# Designing a minibinder for a RadC-like JAB domain-containing protein

The target is a RadC-like JAB domain-containing protein from the Patescibacteria group.

Target sequence: MAEKEHKNEEGKRYLKKFEIVETEVELPIQGQVRDPEDLYKFLKDLENESVSKVIGIYLDDQNLFLGHQVFLGSSPKSFDTQMLWHYFSLFLAKKFMILLNHPGSIDPTPDEEDKKLIRALQADSQVLSFKPFFADFIIVAKSSYFSMATNDGTSGGGHQKHIPEN

Starting binder: MKIKYKFNGIEVIVELDKEQLERLAVVLEFFIKRMKEVKGVDDDNEDVKEYARVIKELMKEARR

All structures and changes in binding described here are computed, and none has been checked by experiment.

## Ile10Val and Val12Trp

What follows when Ile10Val and Val12Trp alter the binder's second strand? The modelled interface improves, and this variant becomes the reference, the best design so far and the base for further mutations.

Position 10 touches target Ile20 either way. Val12 reaches only target His86, whereas Trp12 also meets Ile20, Tyr87 and Leu90. The large ring probably fills a hydrophobic patch, outweighing a lost hydrogen bond from binder Asn8 to target Asp80, though neither mutation is tested alone.

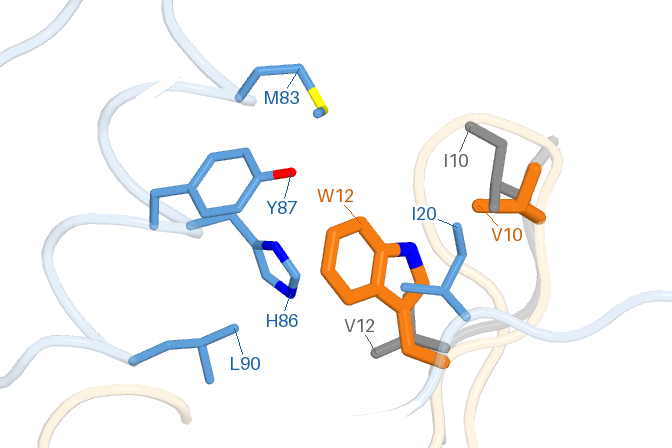
Val12Trp and Ile10Val near Ile20, His86, Tyr87 and Leu90, with old side chains gray, new ones orange and target residues blue. Only one of the repeated predictions is pictured each time, with dashes for its possible hydrogen bonds; only those that persist from model to model count as bonds in the text.

## Asn8Phe and Arg63Lys

How do Asn8Phe, in a loop, and Arg63Lys, in the second helix, fare? The modelled interface holds about level, so the reference stands.

Phe8 keeps asparagine's contact with target Met83 and adds Asp80 and Gln82, while position 63 makes no lasting contact. Binder Arg23 also gains a hydrogen bond to the backbone of target Phe88. More contacts evidently need not mean a better design.

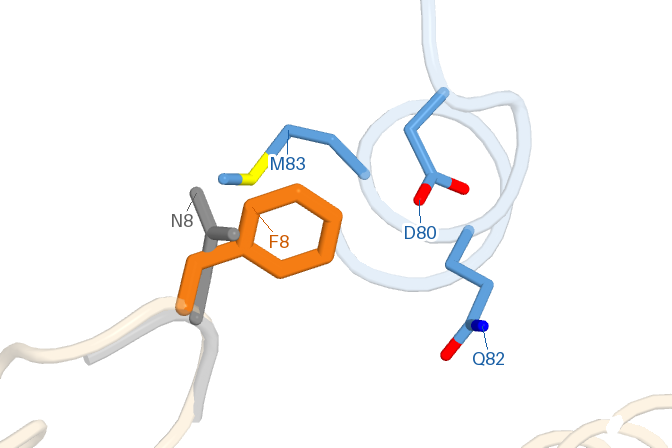
Asn8Phe beside target Asp80, Gln82 and Met83.

## Phe7Tyr and Glu19Arg

What about Phe7Tyr in the first strand with Glu19Arg in the first helix? The modelled interface deteriorates, and both are dropped.

Tyr7 still lies against target Gln82, Met83 and His86, and adds a hydrogen bond to the Gln82 backbone. Binder residue 19 touches target Leu92 with either charge. These contacts do not explain the decline.

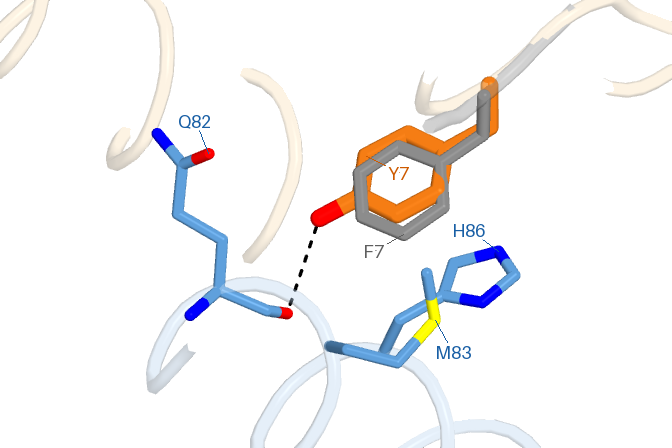
Phe7Tyr with target Gln82, Met83 and His86.

## Arg34Val

What does Arg34Val do in the first helix? It makes the modelled interface deteriorate.

Arg34 forms a salt bridge with target Asp124. Valine, short and uncharged, finds no stable partner, so the missing charge pair is the likely cost. Arginine stays.

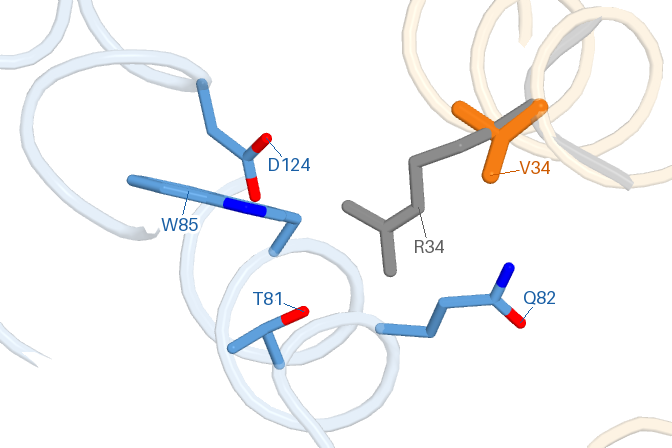
Arg34Val near target Thr81, Gln82, Trp85 and Asp124.

## Asn8Met and Gln20Val

Suppose the loop takes Asn8Met and the first helix Gln20Val? The modelled interface deteriorates sharply, and neither is kept.

Met8 adds target Gln82 to the existing Met83 contact. Gln20 hydrogen-bonds to the backbone of target Leu90 and rests on Leu92. Val20 touches both leucines, but its side chain cannot form that bond. This is a plausible cause, although the pair alone cannot establish it.

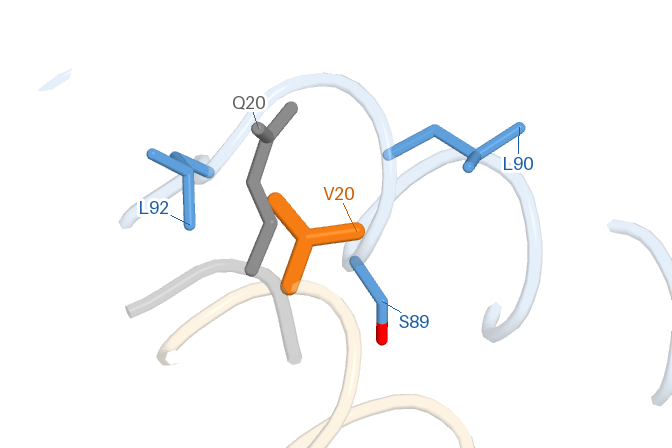
Gln20Val beside target Ser89, Leu90 and Leu92.

## Tyr5Ile and Glu11Ala

How do the two strands take Tyr5Ile and Glu11Ala? A large deterioration of the modelled interface follows, leaving the reference in place.

Tyr5 both leans on and hydrogen-bonds to target His86, and Glu11 pairs backbone to backbone with target Ile20. Neither replacement holds a contact, and binder Phe7 and Asn8 come away from target Met83. The strands seem to loosen as a unit, even though Glu11's like-charge encounter with target Glu19 is gone.

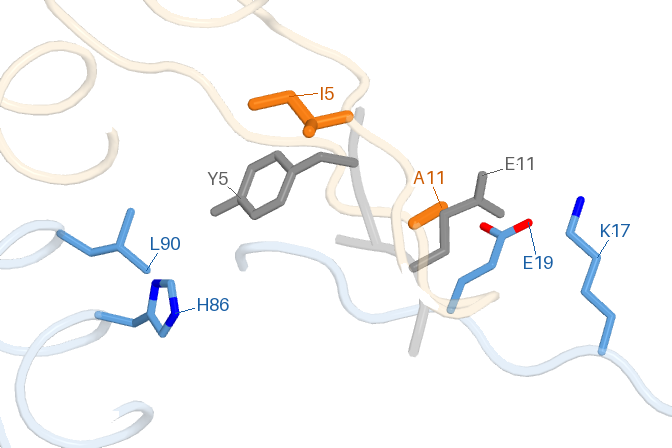
Glu11Ala and Tyr5Ile with target Lys17, Glu19, His86 and Leu90.

## Tyr5Leu and Ile13His

Where do Tyr5Leu and Ile13His, again one in each strand, lead? The modelled interface deteriorates greatly, and the variant is discarded.

Leu5 loses target His86. Ile13 touches target Glu19 and Val21 and forms backbone hydrogen bonds with Ile20 and Glu22, but His13 meets Leu15 instead as the binder shifts. Disrupted strand pairing and the missing tyrosine could each contribute.

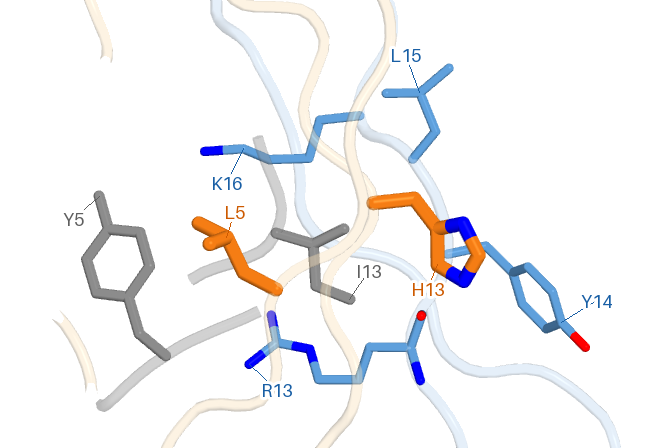
Ile13His and Tyr5Leu near target Arg13, Tyr14, Leu15 and Lys16, with the old binder laid onto the new pose.

## Glu19Gln and Phe31Pro

What becomes of the design with Glu19Gln and Phe31Pro in its first helix? Its modelled interface deteriorates severely, so neither carries forward.

In the reference, binder Glu19 touches target Leu92, and Phe31 touches target Gln82 and Trp85. The variant cannot be placed reliably on the target at all. Proline lacks the backbone hydrogen a helix needs, which makes it the likelier culprit.

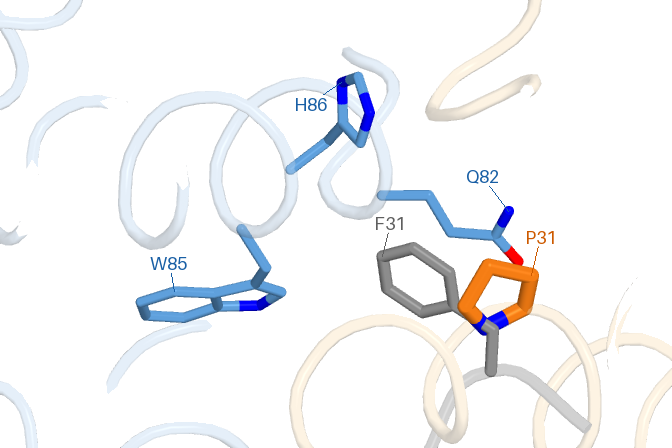
Phe31Pro near target Gln82, Trp85 and His86, with the variant laid onto the earlier design's pose.

## Lys60Glu

Does Lys60Glu, a charge reversal in the second helix, matter? The modelled interface is essentially unchanged.

Neither side chain stays in touch with the target, which probably explains the indifference. The reference keeps lysine.

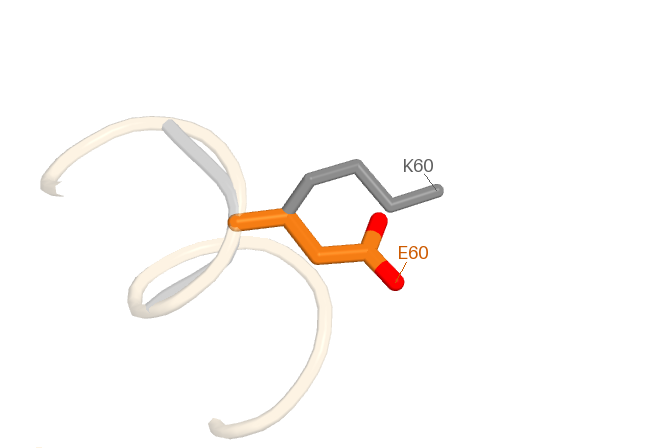
Lys60Glu, with no target residue close enough to draw.

## Asn8Arg and Val10Glu

What comes of Asn8Arg in the loop and Val10Glu in the second strand? The modelled interface improves, making this the new reference.

Asn8 touches only target Met83. Arg8 also reaches target Asp80 and Gln82, forming a salt bridge with the first and a hydrogen bond with the second. Glu10 preserves the contact with target Ile20. Phenylalanine at position 8 covers the same three residues without benefit, so polar pairing may be what counts, though Glu10 could share the credit.

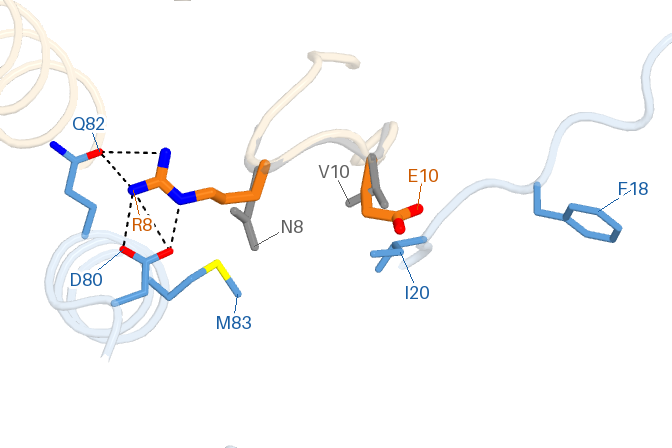
Asn8Arg and Val10Glu among target Ile20, Asp80, Gln82 and Met83.

## Phe30His

How does Phe30His compare in the first helix? The modelled interface deteriorates, and phenylalanine remains.

Phe30 covers target Asp124, Val127 and Leu128. His30 hydrogen-bonds to Asp124 and keeps Leu128 but gives up Val127, while binder Arg8 loses its hold on target Gln82. A polar ring appears less suited to this largely nonpolar spot.

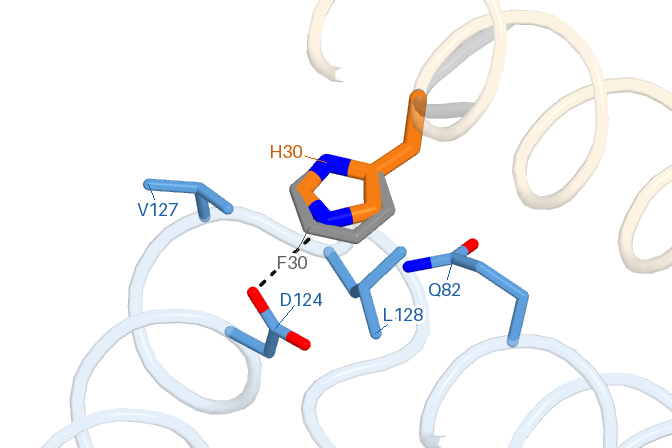
Phe30His near target Asp124, Val127 and Leu128, with the old binder laid onto the new pose.

## Phe7Ser and Glu15Asn

What happens with Phe7Ser and Glu15Asn, one in each strand? There is a steep deterioration in the modelled interface, and both are set aside.

Phe7's contacts with target Gln82, Met83 and His86 vanish, as does Glu15's backbone hydrogen bond with target Glu22. The binder moves, and its Tyr5 lets go of target His86. Serine is probably too small to replace the ring, but the two effects cannot be separated.

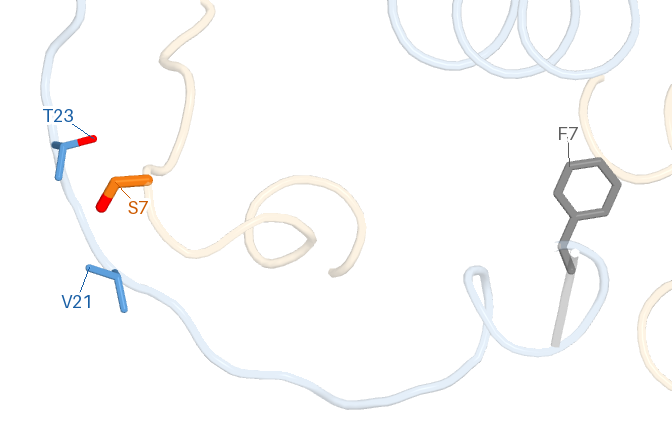
Phe7Ser near target Val21 and Thr23, with the old binder laid onto the new pose.

## Gln20Val

What does Gln20Val do by itself? The modelled interface deteriorates heavily, so glutamine is retained.

Val20 still touches target Leu92, but the hydrogen bond to the Leu90 backbone is gone. The binder shifts, and its Lys4 loses a salt bridge with target Glu19. This mutation is thus enough for a large decline, suggesting that glutamine helps fix the helix in position.

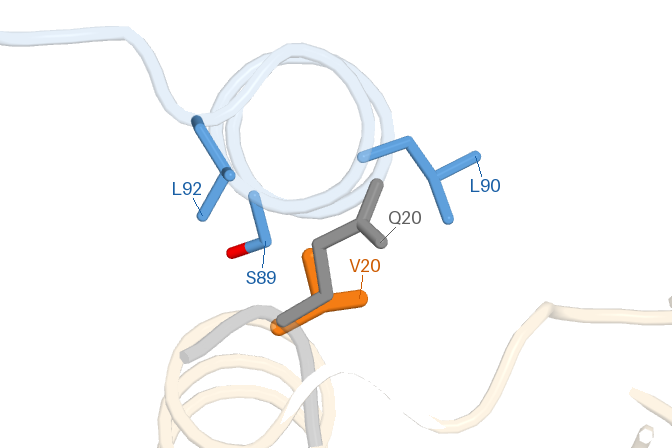
Gln20Val alone, with target Ser89, Leu90 and Leu92.

## Leu24Asn

And Leu24Asn, one turn along the same helix? The modelled interface deteriorates by a wide margin, and leucine stays.

Leu24 only grazes target His86 and Ser89, while Asn24 gains a hydrogen bond to Ser89. The contacts hardly account for such a drop. Leucine may support the binder's own fold, or asparagine may be a poor fit for the helix.

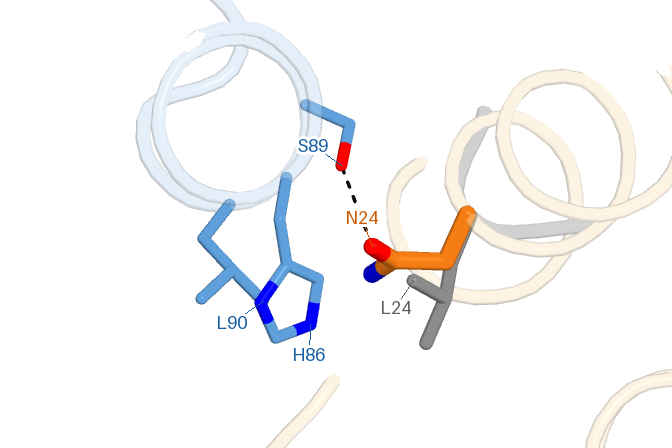
Leu24Asn beside target His86, Ser89 and Leu90.

## Phe7Tyr and Glu11Asp

What is the effect of Phe7Tyr and Glu11Asp in the strands? The modelled interface deteriorates, and the reference is unchanged.

Tyr7 again hydrogen-bonds to the backbone of target Gln82, but now packs only against Met83 and His86. The shorter Asp11 loses Glu11's salt bridge with target Lys17 and its backbone pairing with Ile20. Reach may matter as well as charge, though tyrosine could also be responsible.

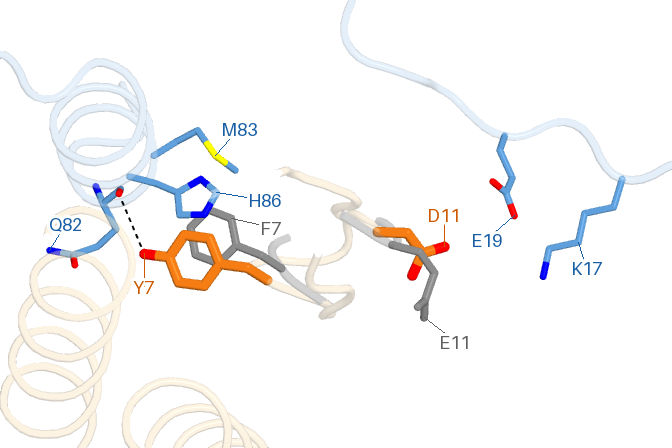
Phe7Tyr and Glu11Asp with target Lys17, Glu19, Gln82, Met83 and His86.

## Ile13Met

How does the second strand respond to Ile13Met? The modelled interface stays about the same, and the mutation is not adopted.

Ile13 touches target Glu19 and pairs with the backbones of Ile20 and Glu22, whereas Met13 merely brushes Glu22. The contacts do not reveal why this loss is tolerated.

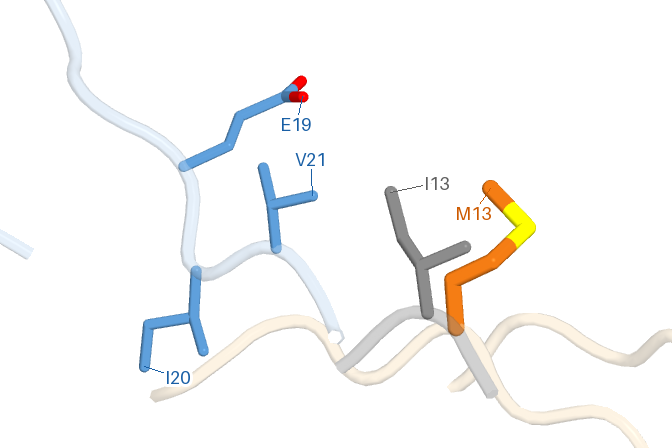
Ile13Met near target Glu19, Ile20 and Val21.

## Glu10Trp and Phe31Tyr

What results from Glu10Trp in the second strand and Phe31Tyr in the first helix? The modelled interface deteriorates, so neither is taken up.

Trp10, for all its bulk, touches only target Ile20, as glutamate does. Tyr31 keeps target Gln82 but loses Trp85. Binder Phe30 gains a contact with Gln82, while Arg8 loses its hydrogen bond there. Either mutation could be behind the decline.

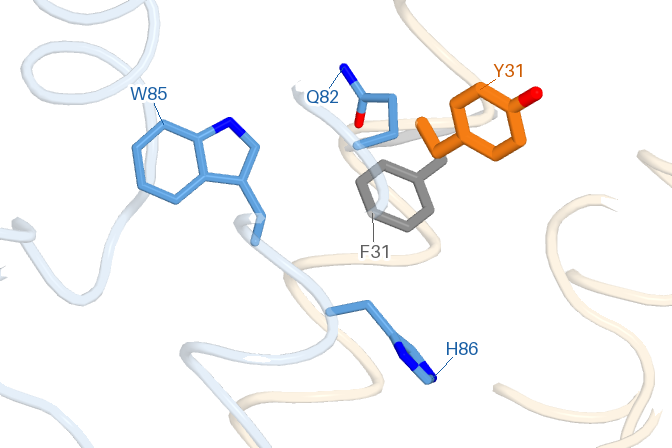
Phe31Tyr with target Gln82, Trp85 and His86.

## Phe31Asp

What does Phe31Asp bring to the first helix? The modelled interface improves, and the variant becomes the reference.

Asp31 touches target Gln82 but gives up phenylalanine's contact with Trp85. Binder Phe30 now reaches Gln82, Arg8 leaves it, and binder Glu19 gains a salt bridge with target Lys94. The changes around Gln82 also appear in the Tyr31 variant, so they explain little. A smaller side chain may let the helix settle and form the new bridge, but that is an inference.

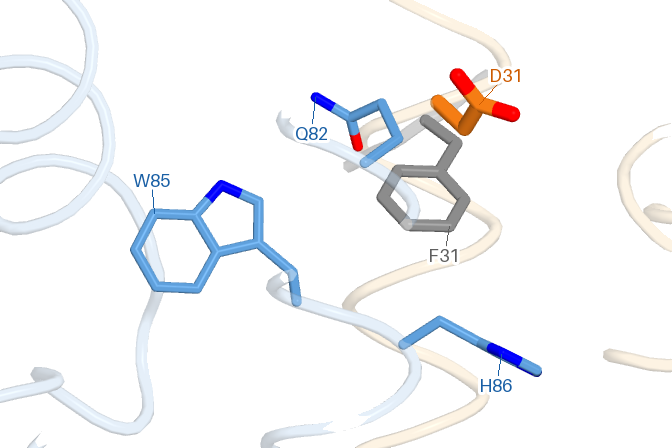
Phe31Asp with target Gln82, Trp85 and His86.

## What this target wants from a binder

The best design carries Asn8Arg, Ile10Glu, Val12Trp and Phe31Asp, and its modelled interface is confidently placed and greatly improved over the start.

Final binder: MKIKYKFRGEEWIVELDKEQLERLAVVLEFDIKRMKEVKGVDDDNEDVKEYARVIKELMKEARR

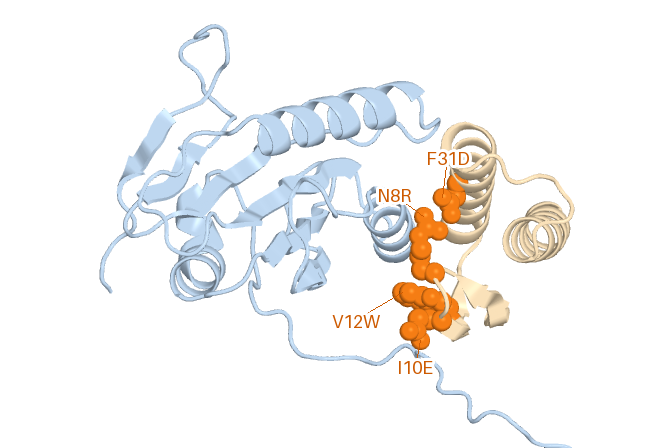
The final complex, with the target pale blue, the binder pale orange and side chains that differ from the start as orange spheres.

On the binder's strands, the predictions favor aromatic Tyr5, Phe7 and Trp12 around target His86, with tryptophan extending to Ile20, Tyr87 and Leu90. They also favor Arg8 opposite target Asp80, Glu11 opposite Lys17, and backbone pairing with Ile20. Most of this evidence comes from paired mutations.

On the first helix, single mutations point to Gln20 for hydrogen bonding to the target's Leu90 backbone, hydrophobic Leu24, Phe30 against target Val127 and Leu128, small polar Asp31, and Arg34 for target Asp124. Binder Arg23, Val26 and Val27 cover target Phe130 but are never varied.

The predictions disfavor stripping the rings from the strands, removing the polar anchors at positions 20 and 34, making positions 24 or 30 polar, and probably placing proline in the helix. An added hydrogen bond is no guarantee of tighter predicted binding, and the changes tried on the second helix make little difference.